# Nanobody design against a Paraburkholderia nickel-binding protein

The target, a nickel-binding protein from Paraburkholderia (possibly one domain of it): MSYVVVERSFPTPQSDADLSVVEDRLAACSDLHGIVWKRSVVSIDRMHMICEYEAPDAETVRKVQREGSSVFDHIWSGDVIES

The starting nanobody, numbered sequentially along the chain like the target: EVQLVESGGGVVQPGGSLRLSCAASGSRVRYNTMAWYRQAPGKQRELVALIRSDGSTESADSVKGRFTISRVNAKDTVYLQMNSLRPEDTALYYCYMRRKRMFGDDEYWGQGTLVTVSS

Structure prediction before any mutation:
Amino acid sequence: MSYVVVERSFPTPQSDADLSVVEDRLAACSDLHGIVWKRSVVSIDRMHMICEYEAPDAETVRKVQREGSSVFDHIWSGDVIES
Amino acid sequence: EVQLVESGGGVVQPGGSLRLSCAASGSRVRYNTMAWYRQAPGKQRELVALIRSDGSTESADSVKGRFTISRVNAKDTVYLQMNSLRPEDTALYYCYMRRKRMFGDDEYWGQGTLVTVSS
């Protein structure tokens, strides 16, 4: 399992309802491929977002995001450093 | 679509054993919290046992030492081993899944399997 980050930019501010629709679209495929949502950070202007997952690898996350027609800028694997 | 299908319910004498199964489809057991709940006639539905994605388990005090929740992730199946059954264990037993979501969790319920403990 890897820790995977998805960076997103939106052309307009996103409400919680907007983000929920995106998550709904991805949910079944993410679950079947072992992608577990961990945390998200949304910018104050709500036009930029980081989503963090535990997943088999970044390629699996990329595949699922493309299949769900999700908007993303970059997807990469990392290690978590916490306070 | 997530579906949970329970099986293994039946009629058993006090002191007997049963093993309940819950087959999941449309989602993976490994990455979600799974549980068994039960509801006797005229009573509220109550948690019996749960197993978290990390494999840790919890059981209600009323069934500790007698019931054991387990899973086989490769089969997407959850089990409840029920030993030393008592008449008060008579209930409709439901499989339950909680999937972590960004804005509140998704919850899924099976249709239930009936367990009757009578002499």

Every structure and binding outcome here is a computational prediction, not a measurement.

## The CDR1 and CDR3 loops

The first mutant is G26A/F103R. The binder's G26, in CDR1, only grazes target D31 and L32, while F103, in CDR3, lies against the target's helical residues D16, L19 and S20. For this variant, predicted binding deteriorates, and the starting design remains the running best. No reliable bound arrangement emerges. Arginine may be a poor substitute for a nonpolar ring beside L19, but the two swaps cannot be separated.

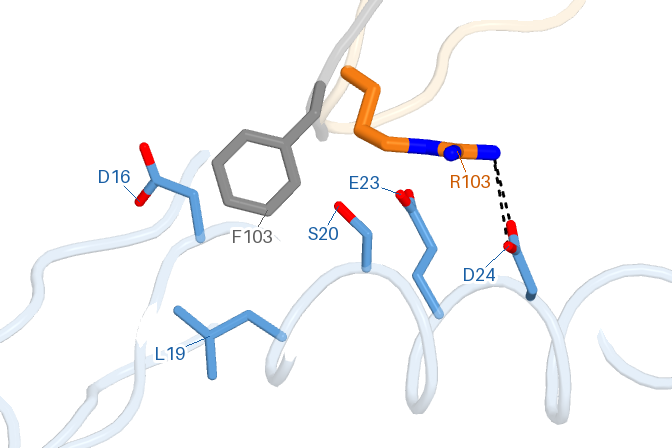
Close-up of F103R, with the old side chain in gray, the new one in orange, and target residues D16, L19, S20, E23 and D24 in blue. Each close-up shows one of several predicted models, with close polar atoms joined by dashes; a bond that most other predictions lack is treated as absent in the text.

Next comes Y31N/R101K. In CDR1, Y31 rests against target G34 and V36; in CDR3, R101 lies along target E23 and forms salt bridges with E23 and D24. Introducing the pair is predicted to raise binding, and both swaps are carried forward. The binder's N31 still touches V36 and now hydrogen-bonds to both the side chain and backbone of target D31. K101 keeps the E23 contact but only the D24 salt bridge. The small amide's new bonds are a plausible source of the gain, though the lysine may share the credit.

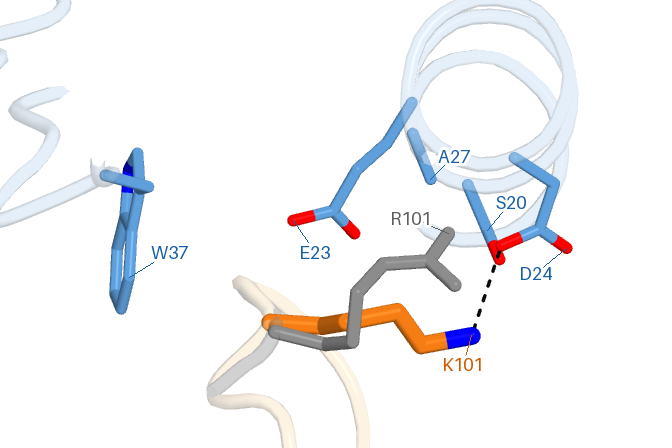
R101K beside target S20, E23, D24, A27 and W37.

N32G/K100F alters an asparagine that hydrogen-bonds to target D31 and a lysine that leans on target W37, a strand residue. In silico, affinity declines relative to the running best. Neither new residue keeps a consistent contact with the target. Glycine has no side chain to offer D31, and phenylalanine does not stack on W37 as one might expect, so either swap could contribute.

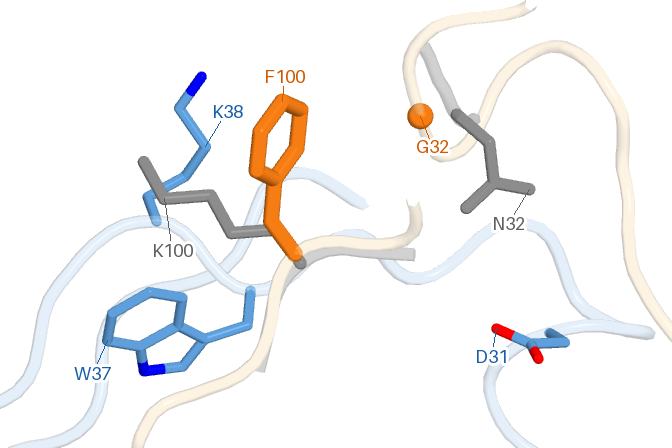
K100F and N32G with target D31, W37 and K38.

## Around the target's D31 and L32

In R28H/N31R, both swaps fall in CDR1. R28 touches target L32 and bonds to D31 through its own backbone, while N31 bonds to D31 and touches V36. With this pair, modelled binding gets worse. H28 bonds to the backbone of L32, and R31 reaches target M1, V36 and the backbone of G34. However, both positions lose their bonds to D31, as does the binder's S27, and the new contacts apparently do not compensate.

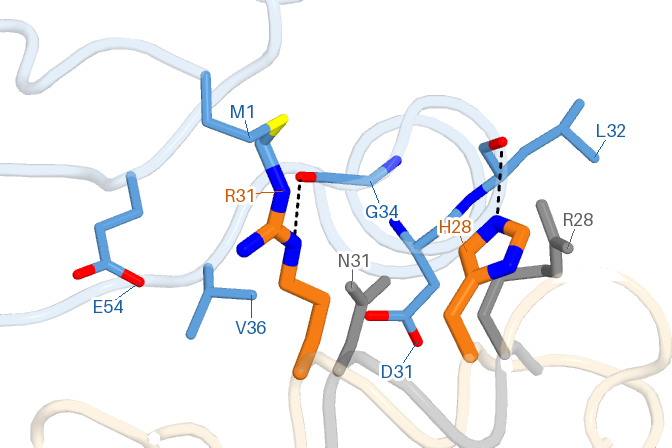
N31R and R28H among target M1, D31, L32, G34, V36 and E54.

R28M/R99E again replaces the arginine beside target D31 and L32, along with a CDR3 arginine that lies against D31 and forms a salt bridge with it. For this variant, predicted binding weakens. The nanobody shifts on the target, M28 touches G34, and the binder's S27 loses its bond to D31. E99 puts a negative charge near that aspartate, so attraction probably turns into repulsion, although the methionine may also matter.

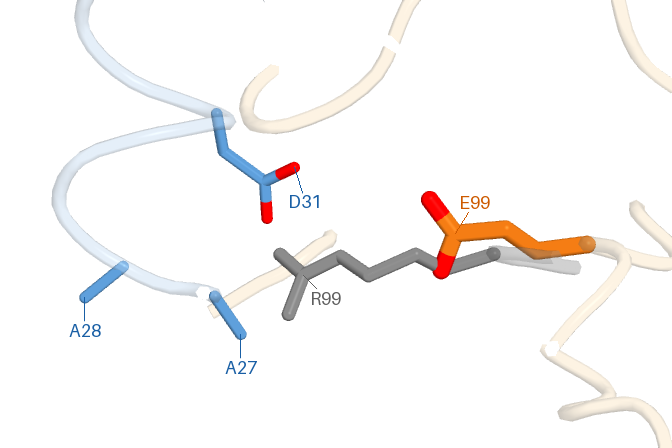
R99E near target A27, A28 and D31.

## Positions 30, 103 and 100 of the binder

R30V/F103P changes a CDR1 arginine with no lasting target contact and the ring that covers target D16, L19 and S20. Introducing these swaps is expected to lower binding sharply. The prediction gives no dependable complex to inspect. Proline shortens the nonpolar side chain and restricts the backbone, which could disturb CDR3, but an indirect effect of V30 cannot be excluded.

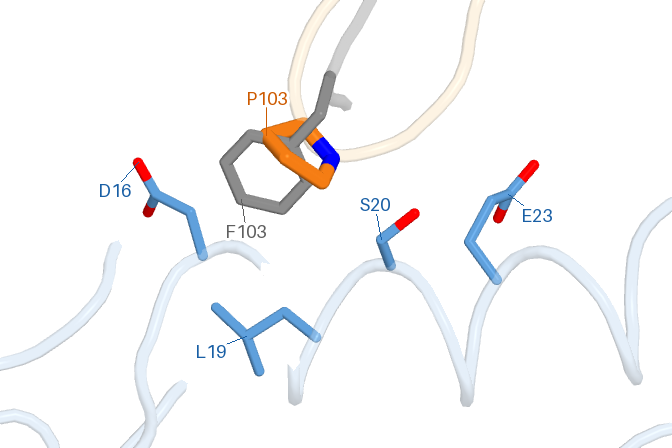
F103P facing target D16, L19, S20 and E23.

K100R is a single swap of the lysine that rests against target W37. In silico, its affinity is about on par with the running best, which keeps K100. Arginine makes the same contact. Both residues have a long, flexible stem that can lie along an aromatic ring, which likely makes them interchangeable here.

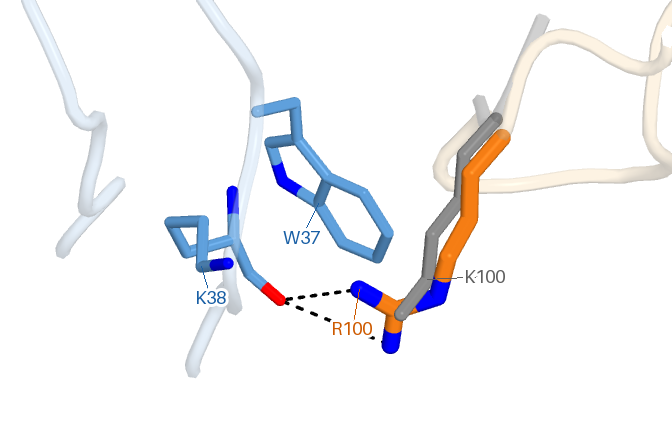
K100R next to target W37 and K38.

## The two ends of the target's helical surface

R28Q changes only the CDR1 arginine that touches target L32 and bonds to D31 through its backbone. Here, predicted binding gets better, and Q28 joins the running best. Glutamine retains both contacts and adds a hydrogen bond to the backbone of L32; in CDR3, the backbone of F103 also gains a bond to target E23. The amide seems to suit the exposed backbone at this end of the helix. H28 reached L32's backbone too, but in a mutant that lost bonds to D31.

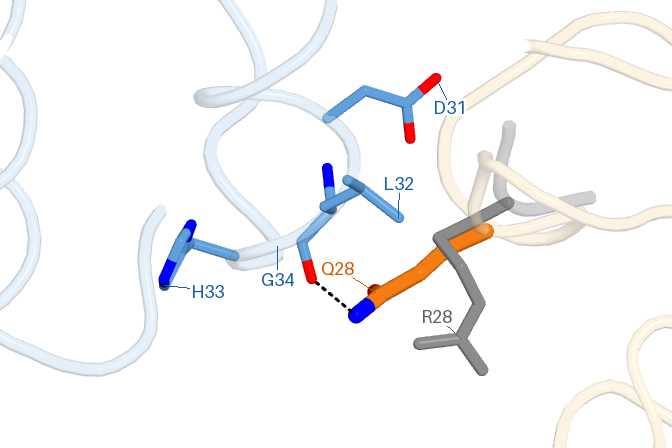
R28Q alongside target D31, L32, H33 and G34.

M102H replaces a CDR3 methionine that nestles among target E23, W37, S40 and M49, between helix and strands, with its backbone bonded to E23. For this variant, predicted binding deteriorates severely. No trustworthy binding mode is found. Because the swap comes alone, the loss belongs to position 102. A flexible, nonpolar chain probably fits this recess in a way that a rigid, polar ring cannot.

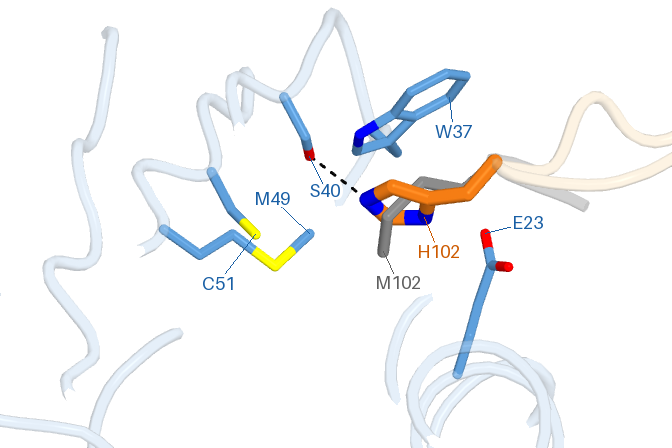
M102H among target E23, W37, S40, M49 and C51.

N31Y/K101R restores two starting residues, removing the asparagine bonded to target D31 and the lysine paired with target D24. Introducing them is predicted to lower binding greatly. R101 regains salt bridges with both E23 and D24, and Y31 touches target M1 and V36. Yet positions 28, 31 and 32 of the binder all lose their bonds to D31, and R99 loses contact with target A27. An extra salt bridge apparently cannot make up for a disrupted hydrogen-bond network.

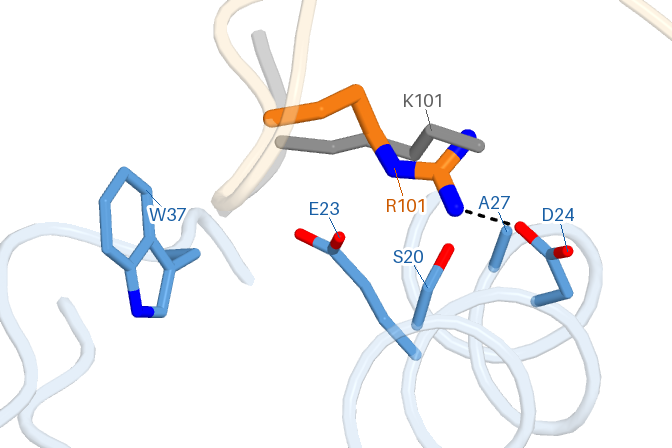
K101R with target S20, E23, D24, A27 and W37.

S27T/F103L makes a conservative swap in each loop. S27 hydrogen-bonds to target D31, while F103 covers D16, L19 and S20 and bonds to E23 through its backbone. In silico, affinity improves over the running best, and both swaps are kept. T27 and L103 make the same contacts as their predecessors, so the contacts do not explain the gain. The result does suggest that position 103 need not be aromatic.

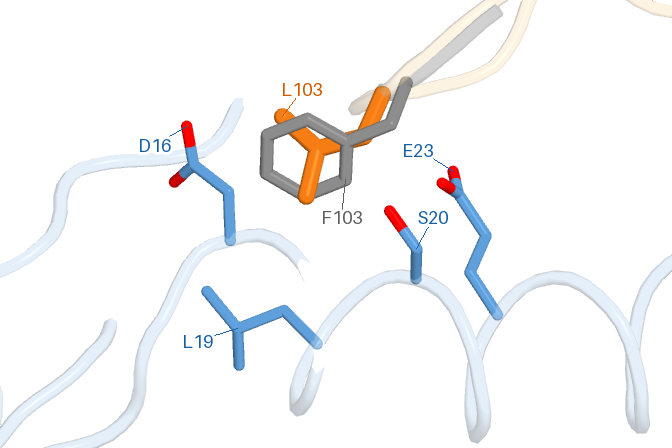
F103L against target D16, L19, S20 and E23.

## CDR3 along the acidic helix

K100P/K101R replaces neighboring lysines, the first lying against target W37 and the second touching E23 and pairing with D24. With these swaps, modelled binding gets much worse. P100 only brushes target V36 and W37, and the binder's L103 loses its backbone bond to E23. R101 forms salt bridges with both acids, and the binder's D106 is no longer close to D24, but these apparent benefits fall short. Proline may distort the loop, though arginine at 101 has yet to be separated from other swaps.

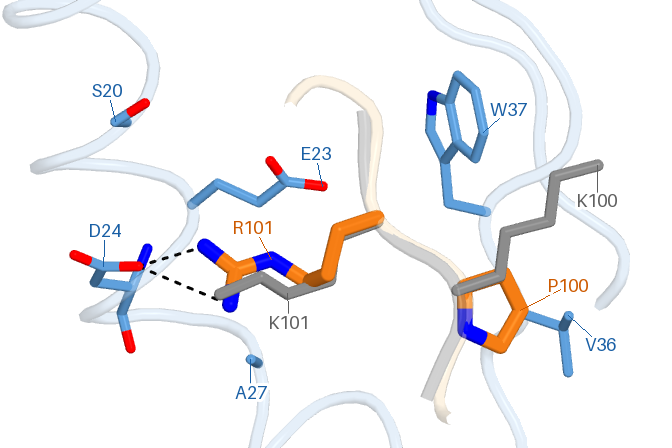
K101R and K100P beside target S20, E23, D24, A27, V36 and W37.

In G26L/R99H, the glycine makes only glancing contact with target L32, while the arginine lies over A27 and D31 and forms a salt bridge with D31. For this variant, predicted binding falls steeply. L26 merely skims D31 and L32. H99 still touches D31 but loses the salt bridge and A27, and the binder's N31 loses both its bonds to D31. Histidine, shorter and mostly uncharged, probably cannot do arginine's job; replacing the flexible glycine may also strain CDR1.

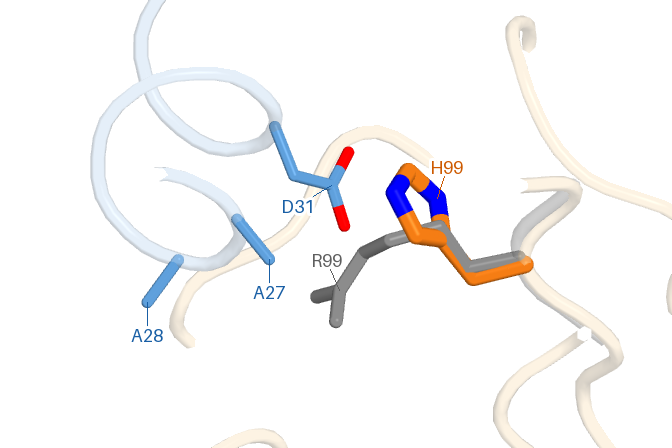
R99H near target A27, A28 and D31.

T27P/L103N changes the threonine bonded to target D31 and the leucine that covers D16, L19 and S20. Introducing the pair is expected to reduce binding drastically. No credible placement of the nanobody results, so any explanation comes from chemistry alone. Proline cannot donate a hydrogen bond, and asparagine, though near leucine in size, brings a polar group to L19. Either could be responsible.

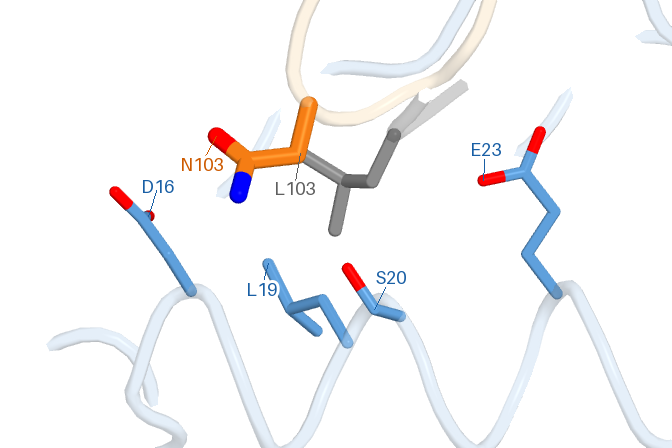
L103N facing target D16, L19, S20 and E23.

## The binder's contacts with D31 and D24

N31M/M97Y replaces the CDR1 asparagine that bonds to target D31 and touches V36, plus a CDR3 methionine at the fringe of D31. In silico, affinity declines far below the running best. Y97 stays marginal, M31 lies against target G34 and V36, and the binder's R30 picks up target M1. Meanwhile, binder positions 27, 28, 31 and 32 all lose their bonds to D31. The tyrosine's part is unknown, but the pattern suggests that N31 helps hold CDR1 in place.

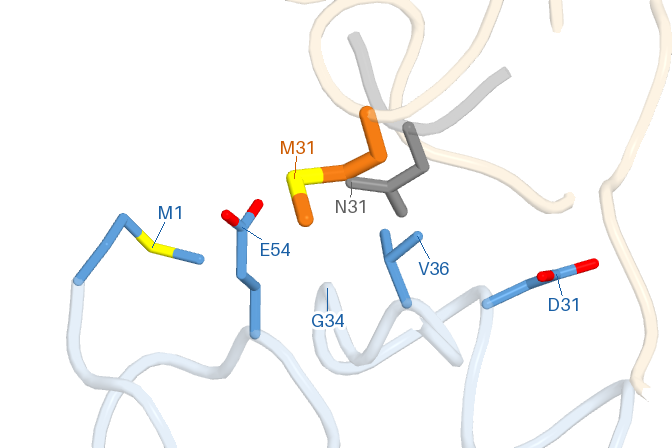
N31M among target M1, D31, G34, V36 and E54.

K101Q/D106G removes two charges from CDR3. K101 touches target E23 and pairs with D24, whereas D106 sits near D24 with the same negative charge. Here, predicted binding gets far worse. Q101 keeps the E23 contact without a salt bridge, G106 has no persistent contact, and the binder's N31 loses its bonds to target D31. Any relief from repulsion seems outweighed by the lost salt bridge, or by a loop that glycine makes looser.

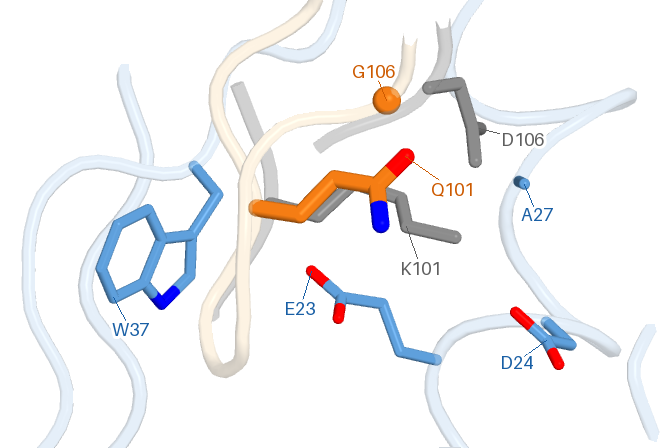
K101Q and D106G with target E23, D24, A27 and W37.

Q28Y/N31R swaps two CDR1 amides. Q28 bonds to target D31 and the backbone of L32, and N31 bonds to D31 while touching V36. For this variant, predicted binding deteriorates greatly. The model cannot settle on a bound structure. Both replacements are bulkier and may crowd a loop that relies on close hydrogen bonds, though their separate effects are unknown.

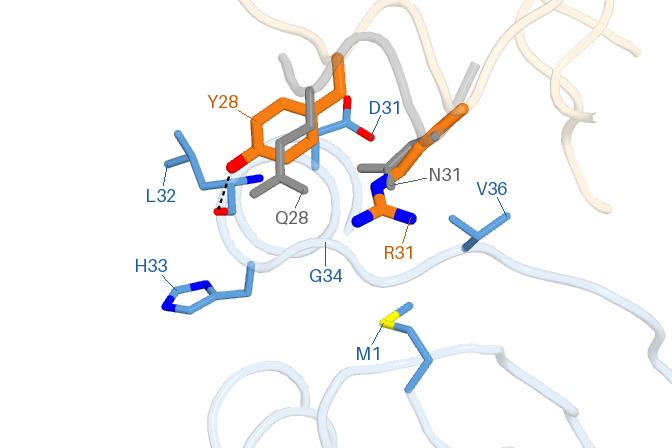
Q28Y and N31R around target M1, D31, L32, H33, G34 and V36.

## What the target asks of a binder

The best design overall carries S27T/R28Q/Y31N/R101K/F103L. It is predicted to bind far better than the start, with a confidently modelled interface.

Its sequence: EVQLVESGGGVVQPGGSLRLSCAASGTQVRNNTMAWYRQAPGKQRELVALIRSDGSTESADSVKGRFTISRVNAKDTVYLQMNSLRPEDTALYYCYMRRKKMLGDDEYWGQGTLVTVSS

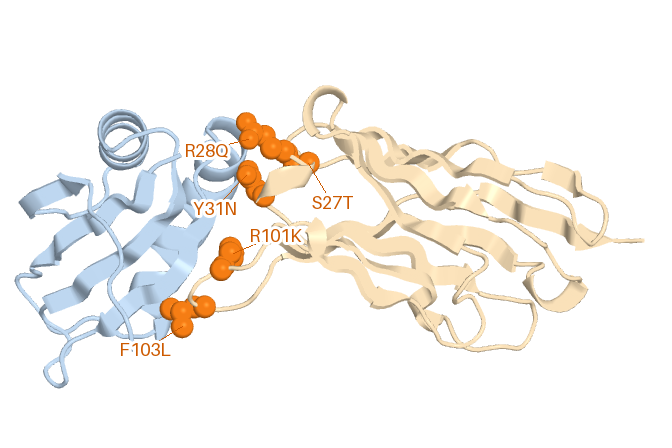
The whole final complex, with the target in pale blue, the binder in pale orange and the side chains that differ from the start as orange spheres.

The predictions favor a polar network around target D31. The binder supplies a small hydroxyl side chain at 27, amides at 31 and 32, and a salt-bridging arginine at 99. Glutamine at 28 bonds to D31 through its own backbone and also reaches the backbone of target L32.

Further along CDR3, they favor lysine or arginine at 100 against target W37, and lysine at 101 for target D24. Methionine at 102 fills the recess lined by target E23, W37, S40 and M49, and a sizable nonpolar residue at 103, leucine in the best design, covers target D16, L19 and S20. The backbones of 102 and 103 both bond to target E23.

The clearest swap to avoid is histidine at 102. On the weaker evidence of paired swaps, the predictions also disfavor large residues at 31, loss of the positive charge at 99 or 101, polar residues at 103, replacement of G26, and proline at contact positions. Above all, they favor keeping the network around target D31 intact over adding contacts at its expense.